Student: A loop tyrosine sits among leucines and acidic residues at this site on a DUF4265 domain-containing protein from Pontibacter.

The target sequence is: MKEETTEHVQIIFKSFSDLLEQEIEEPLWAFVLDKENRLYQIDSIPFYTSLIASNDIVFADIDPETKQLVYQKTVSYSGHSTIQVVMSDETIAMDDIRDIFSKMRCVSEVVNDDFFVMDIPDDVDYKQVKTELDKLEGEEKIEYAEPSLSDVHRKQTEG

The starting minibinder is: NELRKALKKTRFEAMVAFSYLQNKFKDLGLSGVLEIIVAPDDNGKYAISVYINFYDKNGDVYYSFEKIIEGIESDEENFDLKKVYKYR

Tutor: Every structure and outcome here is a prediction, not a measurement, and may be mistaken. Each variant makes substitutions in the best binder so far, the template, and is compared with it.

Student: What about tyrosine in place of both Arg11 and Ser19?

Tutor: In the binder's first helix, Arg11 forms a salt bridge with target Glu143, while Ser19 meets target Tyr48, Asn112 and Phe115. The variant ranks about the same. Tyr11 rests on Glu143 and Tyr19 on target Phe47, Tyr48 and Val111, so packing may offset lost polar bonds.

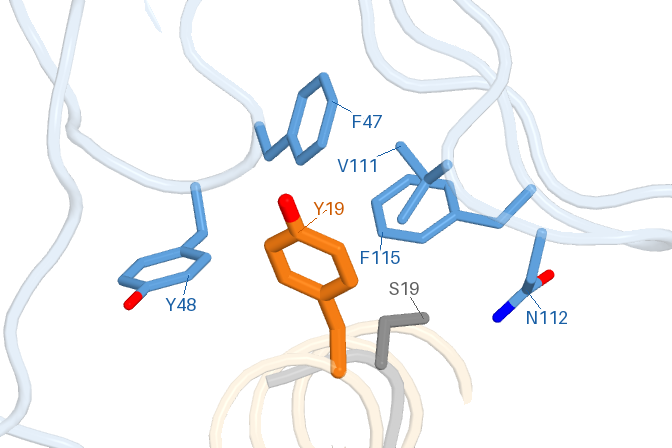
Tyrosine in place of Ser19 near target Phe47, Tyr48 and Val111, with the old side chain gray, the new orange and the target blue. These views use one predicted model apiece and draw its polar contacts as dashes; the text follows the consensus of the predictions, so the two can differ.

Student: Leucine in place of Phe18, and isoleucine in place of Tyr87?

Tutor: Helical Phe18 grazes target Asn112; Tyr87, on strand four, lies against target Asp114. The ranking holds steady. Only Ile87 brushes the target, suggesting neither ring is essential.

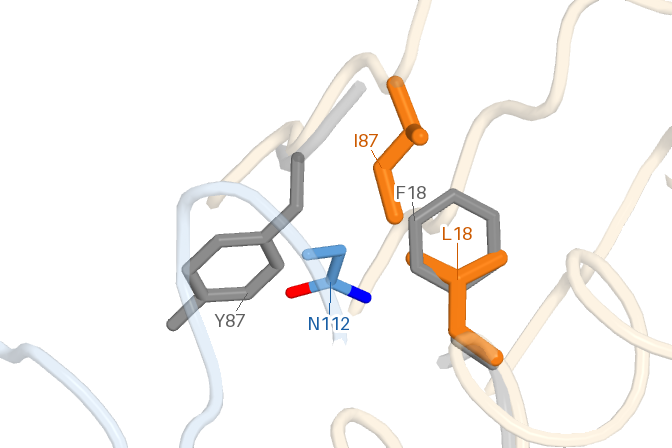
Leucine in place of Phe18 and isoleucine in place of Tyr87 near target Asn112, with the old binder overlaid on the new pose.

Student: Alanine in place of Arg11, with histidine in place of Phe18?

Tutor: The originals pair with target Glu143 and skim target Asn112, respectively. This ranks level with the template. Neither replacement keeps a lasting contact, so that salt bridge seems dispensable.

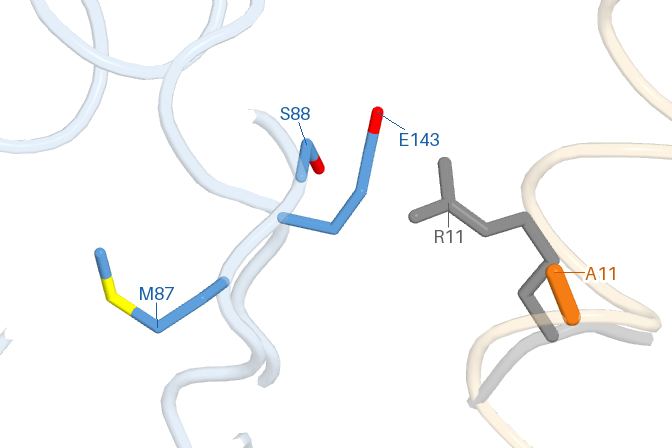
Alanine in place of Arg11, near target Met87, Ser88 and Glu143.

Student: Tyrosine in place of Phe12, and alanine in place of Lys67?

Tutor: Helical Phe12 covers target strand residues Gln84, Val86 and Glu143 through Ala145; Lys67, on strand three, touches target Leu19. The rank is essentially unchanged. Tyr12 adds hydrogen bonds to the target backbone while Ala67 nearly loses Leu19, possibly an even trade.

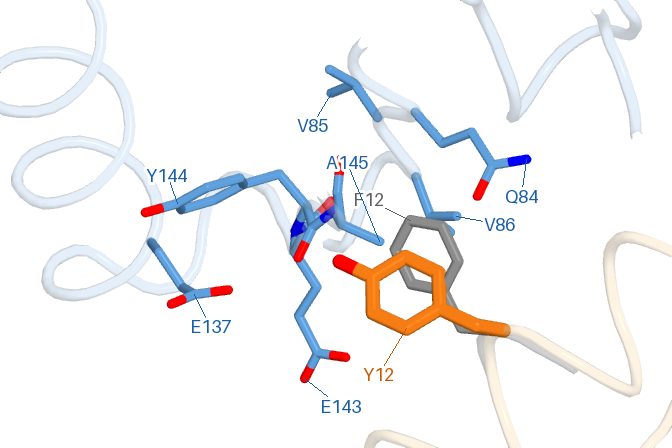
Tyrosine in place of Phe12, near target Val86, Tyr144 and Ala145.

Student: Asparagine in place of Gln22, plus valine in place of Phe65?

Tutor: Helical Gln22 hydrogen-bonds to target Asn112, and Phe65, on strand three, covers target loop residues Leu19 and Leu20. The result is roughly a tie. Asn22 loses the bond and Val65 keeps only Leu20, so the missing contacts probably matter little.

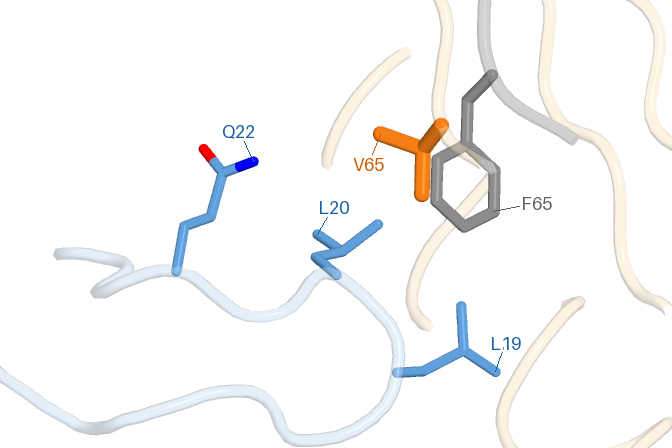
Valine in place of Phe65, near target Leu19 and Leu20.

Student: Tyrosine in place of Phe12, with arginine in place of Tyr87?

Tutor: Phe12 occupies the patch around target Val86, and Tyr87 meets target Asp114. This variant ranks worse. Tyr12 hydrogen-bonds to target Gln84, while Arg87 finds no stable partner. Since Tyr12 is tolerated earlier, arginine is the likelier cause, though the contacts don't show why.

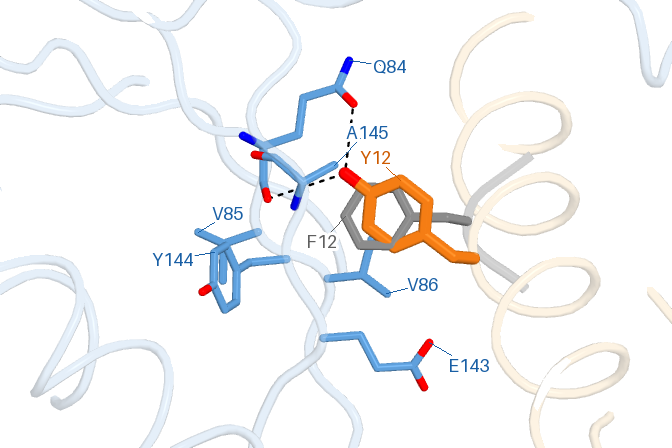
Tyrosine in place of Phe12, near target Gln84, Val86 and Tyr144.

Student: Glutamate in place of Lys67, and tryptophan in place of Tyr87?

Tutor: The old residues touch target Leu19 and Asp114, respectively. The ranking hardly moves. Trp87 makes no lasting contact, and Glu67 sits near the like charge of target Glu21, a repulsion that water may soften.

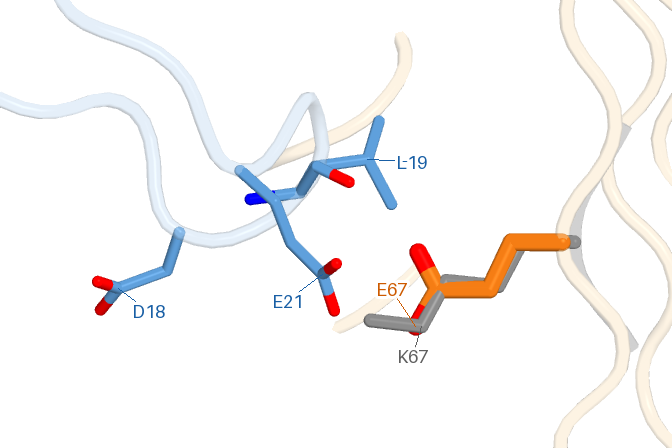
Glutamate in place of Lys67, near target Asp18, Leu19 and Glu21.

Student: Tyrosine in place of Phe12, alongside valine in place of Tyr63?

Tutor: Phe12 lies across the target strands; Tyr63, on strand three, grazes target Leu20. It ranks much like the template. Tyr12 touches target Gln84 and Ala145, and Val63 loses contact. Tyr12's contacts differ between variants, suggesting its hydroxyl has no settled partner.

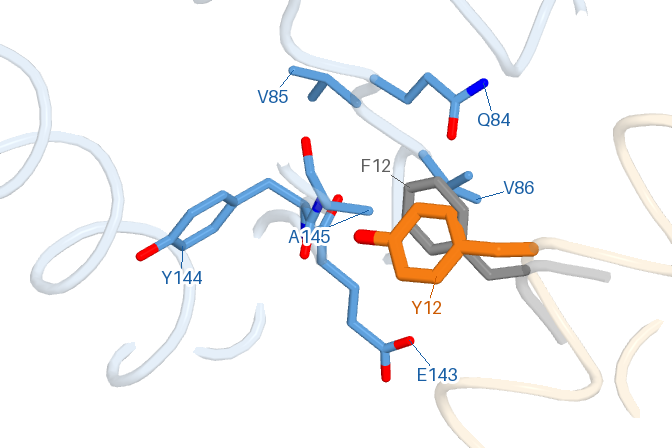
Tyrosine in place of Phe12, near target Gln84 and Ala145.

Student: Histidine in place of Arg4, and leucine in place of Lys8?

Tutor: Early in the helix, Arg4 has no regular partner, while Lys8 forms a salt bridge with target Glu137 and touches target Glu143. No real change in rank follows. His4 stays free and Leu8 keeps only Glu143, so this bridge also looks optional.

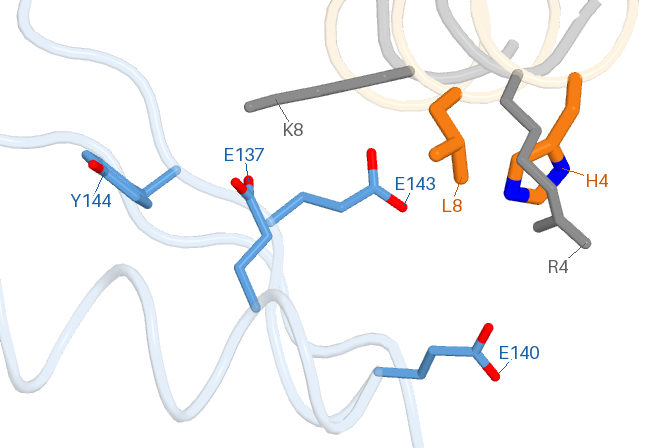
Histidine in place of Arg4 and leucine in place of Lys8, with target Glu137 and Glu143.

Student: Phenylalanine in place of Ala17, with leucine in place of Phe18?

Tutor: Helical Ala17 sits against target Leu20, and Phe18 skims target Asn112. The pair ranks worse, although both contacts persist. Leu18 is tolerated earlier, so I suspect the ring at binder position 17 crowds the target loop.

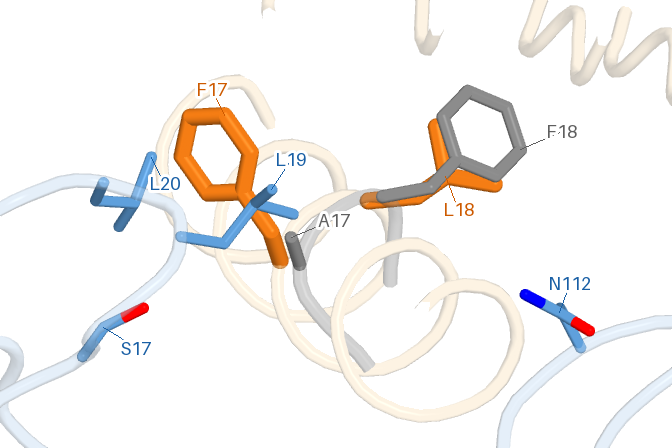
Phenylalanine in place of Ala17 and leucine in place of Phe18, near target Leu20 and Asn112.

Student: Tyrosine in place of Phe18, and histidine in place of Phe65?

Tutor: Phe18 only brushes target Asn112, whereas Phe65 rests on target Leu19 and Leu20. This ranks better, and both substitutions enter the template. Tyr18 has no persistent contact; His65 hydrogen-bonds to Leu19's backbone and touches target Leu20 and Glu21. A smaller, polar ring may suit this partly acidic loop, but neither substitution is tested alone.

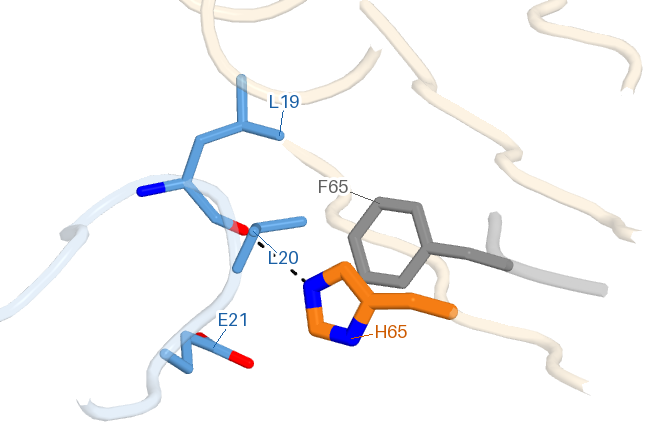
Histidine in place of Phe65, near target Leu19, Leu20 and Glu21.

Student: Glycine in place of Ser19, with phenylalanine in place of His65?

Tutor: Ser19 bonds to target Tyr48 and Asn112 and touches target Phe115; His65 bonds to the leucine loop. The variant ranks worse than the new template. Gly19 keeps only its backbone bond to Tyr48, and Phe65 meets the leucines without a hydrogen bond. Glycine may loosen the helix, and phenylalanine may undo the previous gain.

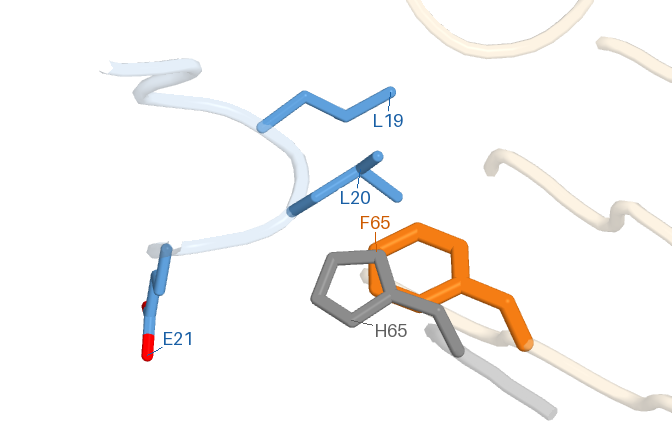
Phenylalanine in place of His65, near target Leu19, Leu20 and Glu21.

Student: Alanine in place of Lys8, and aspartate in place of Tyr20?

Tutor: Lys8 meets target Glu137 and Glu143. Helical Tyr20 nestles among target Leu20, Ile24 and Tyr48 and bonds to target Glu25's backbone. This one ranks far worse. Ala8 scarcely reaches Glu143, and Asp20 retains only Ile24. Because leucine can replace Lys8, the likelier cost is putting a short, charged side chain in a hydrophobic patch on an acidic target.

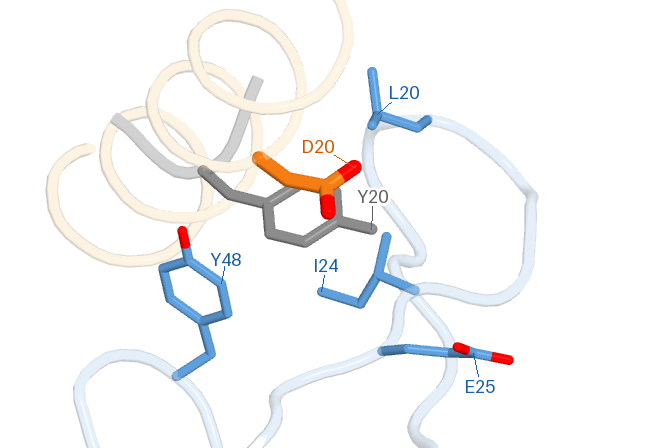
Aspartate in place of Tyr20, near target Leu20, Ile24 and Tyr48.

Student: Isoleucine in place of both Arg11 and Phe12?

Tutor: Arg11 pairs with target Glu143, and Phe12 spans the strands around target Val86. The variant ranks better and becomes the template. Both isoleucines press against Val86 and Glu143, and Ile12 also keeps target Tyr144 and Ala145. Two branched hydrophobic side chains may fit these strands more snugly, though their contributions can't be separated.

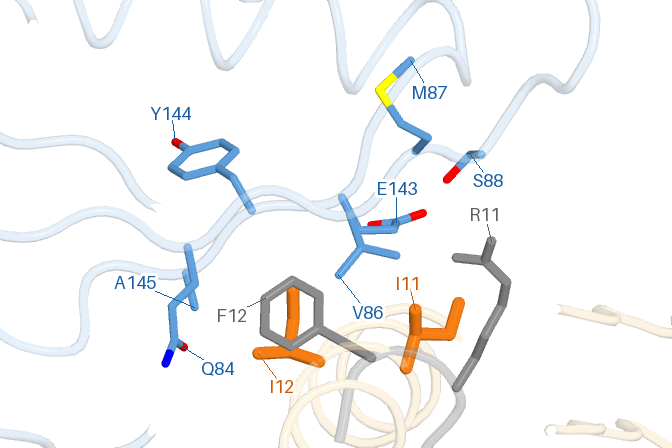
Isoleucine in place of Arg11 and Phe12, near target Val86, Glu143 and Tyr144.

Student: Tyrosine in place of Lys67, plus isoleucine in place of Lys83?

Tutor: Lys67 now touches target Leu19, bonds to target Asp18's backbone and pairs with target Glu21. Lys83, on strand four, grazes target Glu140. The rank stays comparable. Tyr67 keeps only Leu19 and Ile83 loses contact, suggesting those polar links add little.

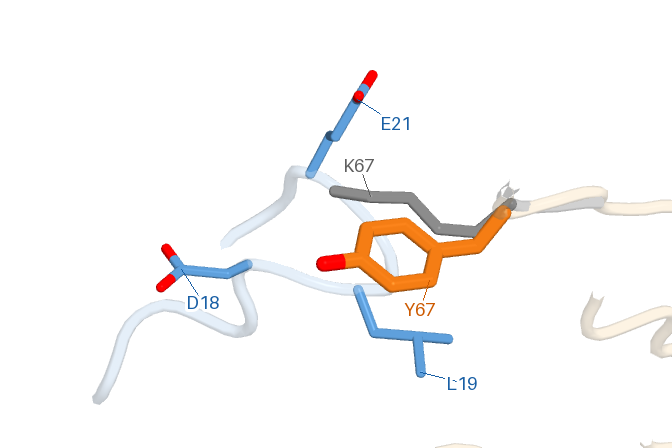
Tyrosine in place of Lys67, near target Asp18, Leu19 and Glu21.

Student: Isoleucine in place of Val50, and glycine in place of His65?

Tutor: Val50, on strand two, touches target Leu19; His65 meets both loop leucines and bonds to the backbone. Variant and template rank about equally. Ile50 just reaches Leu19 and Gly65 has no regular contact, so histidine's hydrogen bond seems unnecessary, and the contacts leave the earlier gain unexplained.

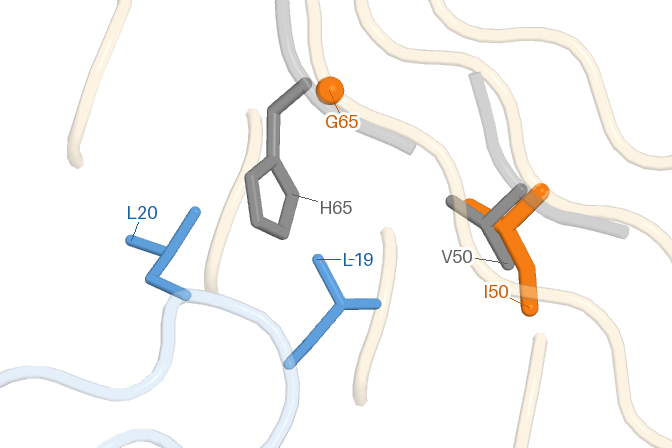
Isoleucine in place of Val50 and glycine in place of His65, near target Leu19 and Leu20.

Student: Which design is best overall?

Tutor: The template carrying Ile11, Ile12, Tyr18 and His65 ranks far better than the start, with a confidently predicted interface.

Its sequence is: NELRKALKKTIIEAMVAYSYLQNKFKDLGLSGVLEIIVAPDDNGKYAISVYINFYDKNGDVYYSHEKIIEGIESDEENFDLKKVYKYR

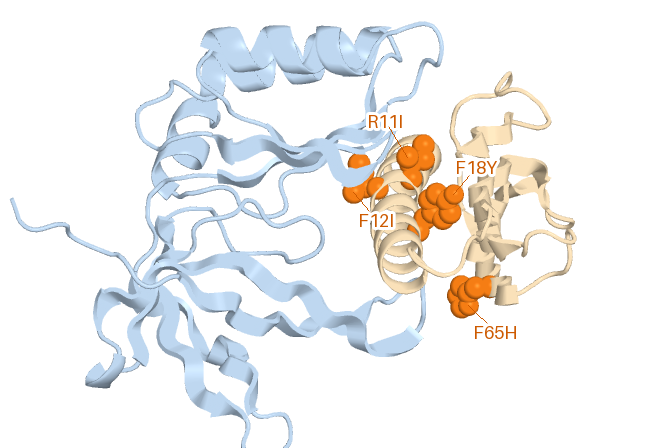
The final complex, with the target pale blue, the binder pale orange and side chains that differ from the start as orange spheres.

Student: What does this target want from a binder?

Tutor: The predictions favor a largely hydrophobic helix face. That means branched side chains at binder positions 11 and 12 against target Val86, a small residue at 17 beside the leucine loop, and a large aromatic at 20 among target Leu20, Ile24 and Tyr48. Binder Met15 and Val16 cover target Phe115, though neither is varied. Histidine suits binder position 65, but glycine is tolerated, and individual salt bridges seem optional.

They disfavor aspartate at binder position 20 most, and also bulk at 17, arginine at 87, and glycine at 19 combined with phenylalanine at 65. Each preference is an inference from paired substitutions.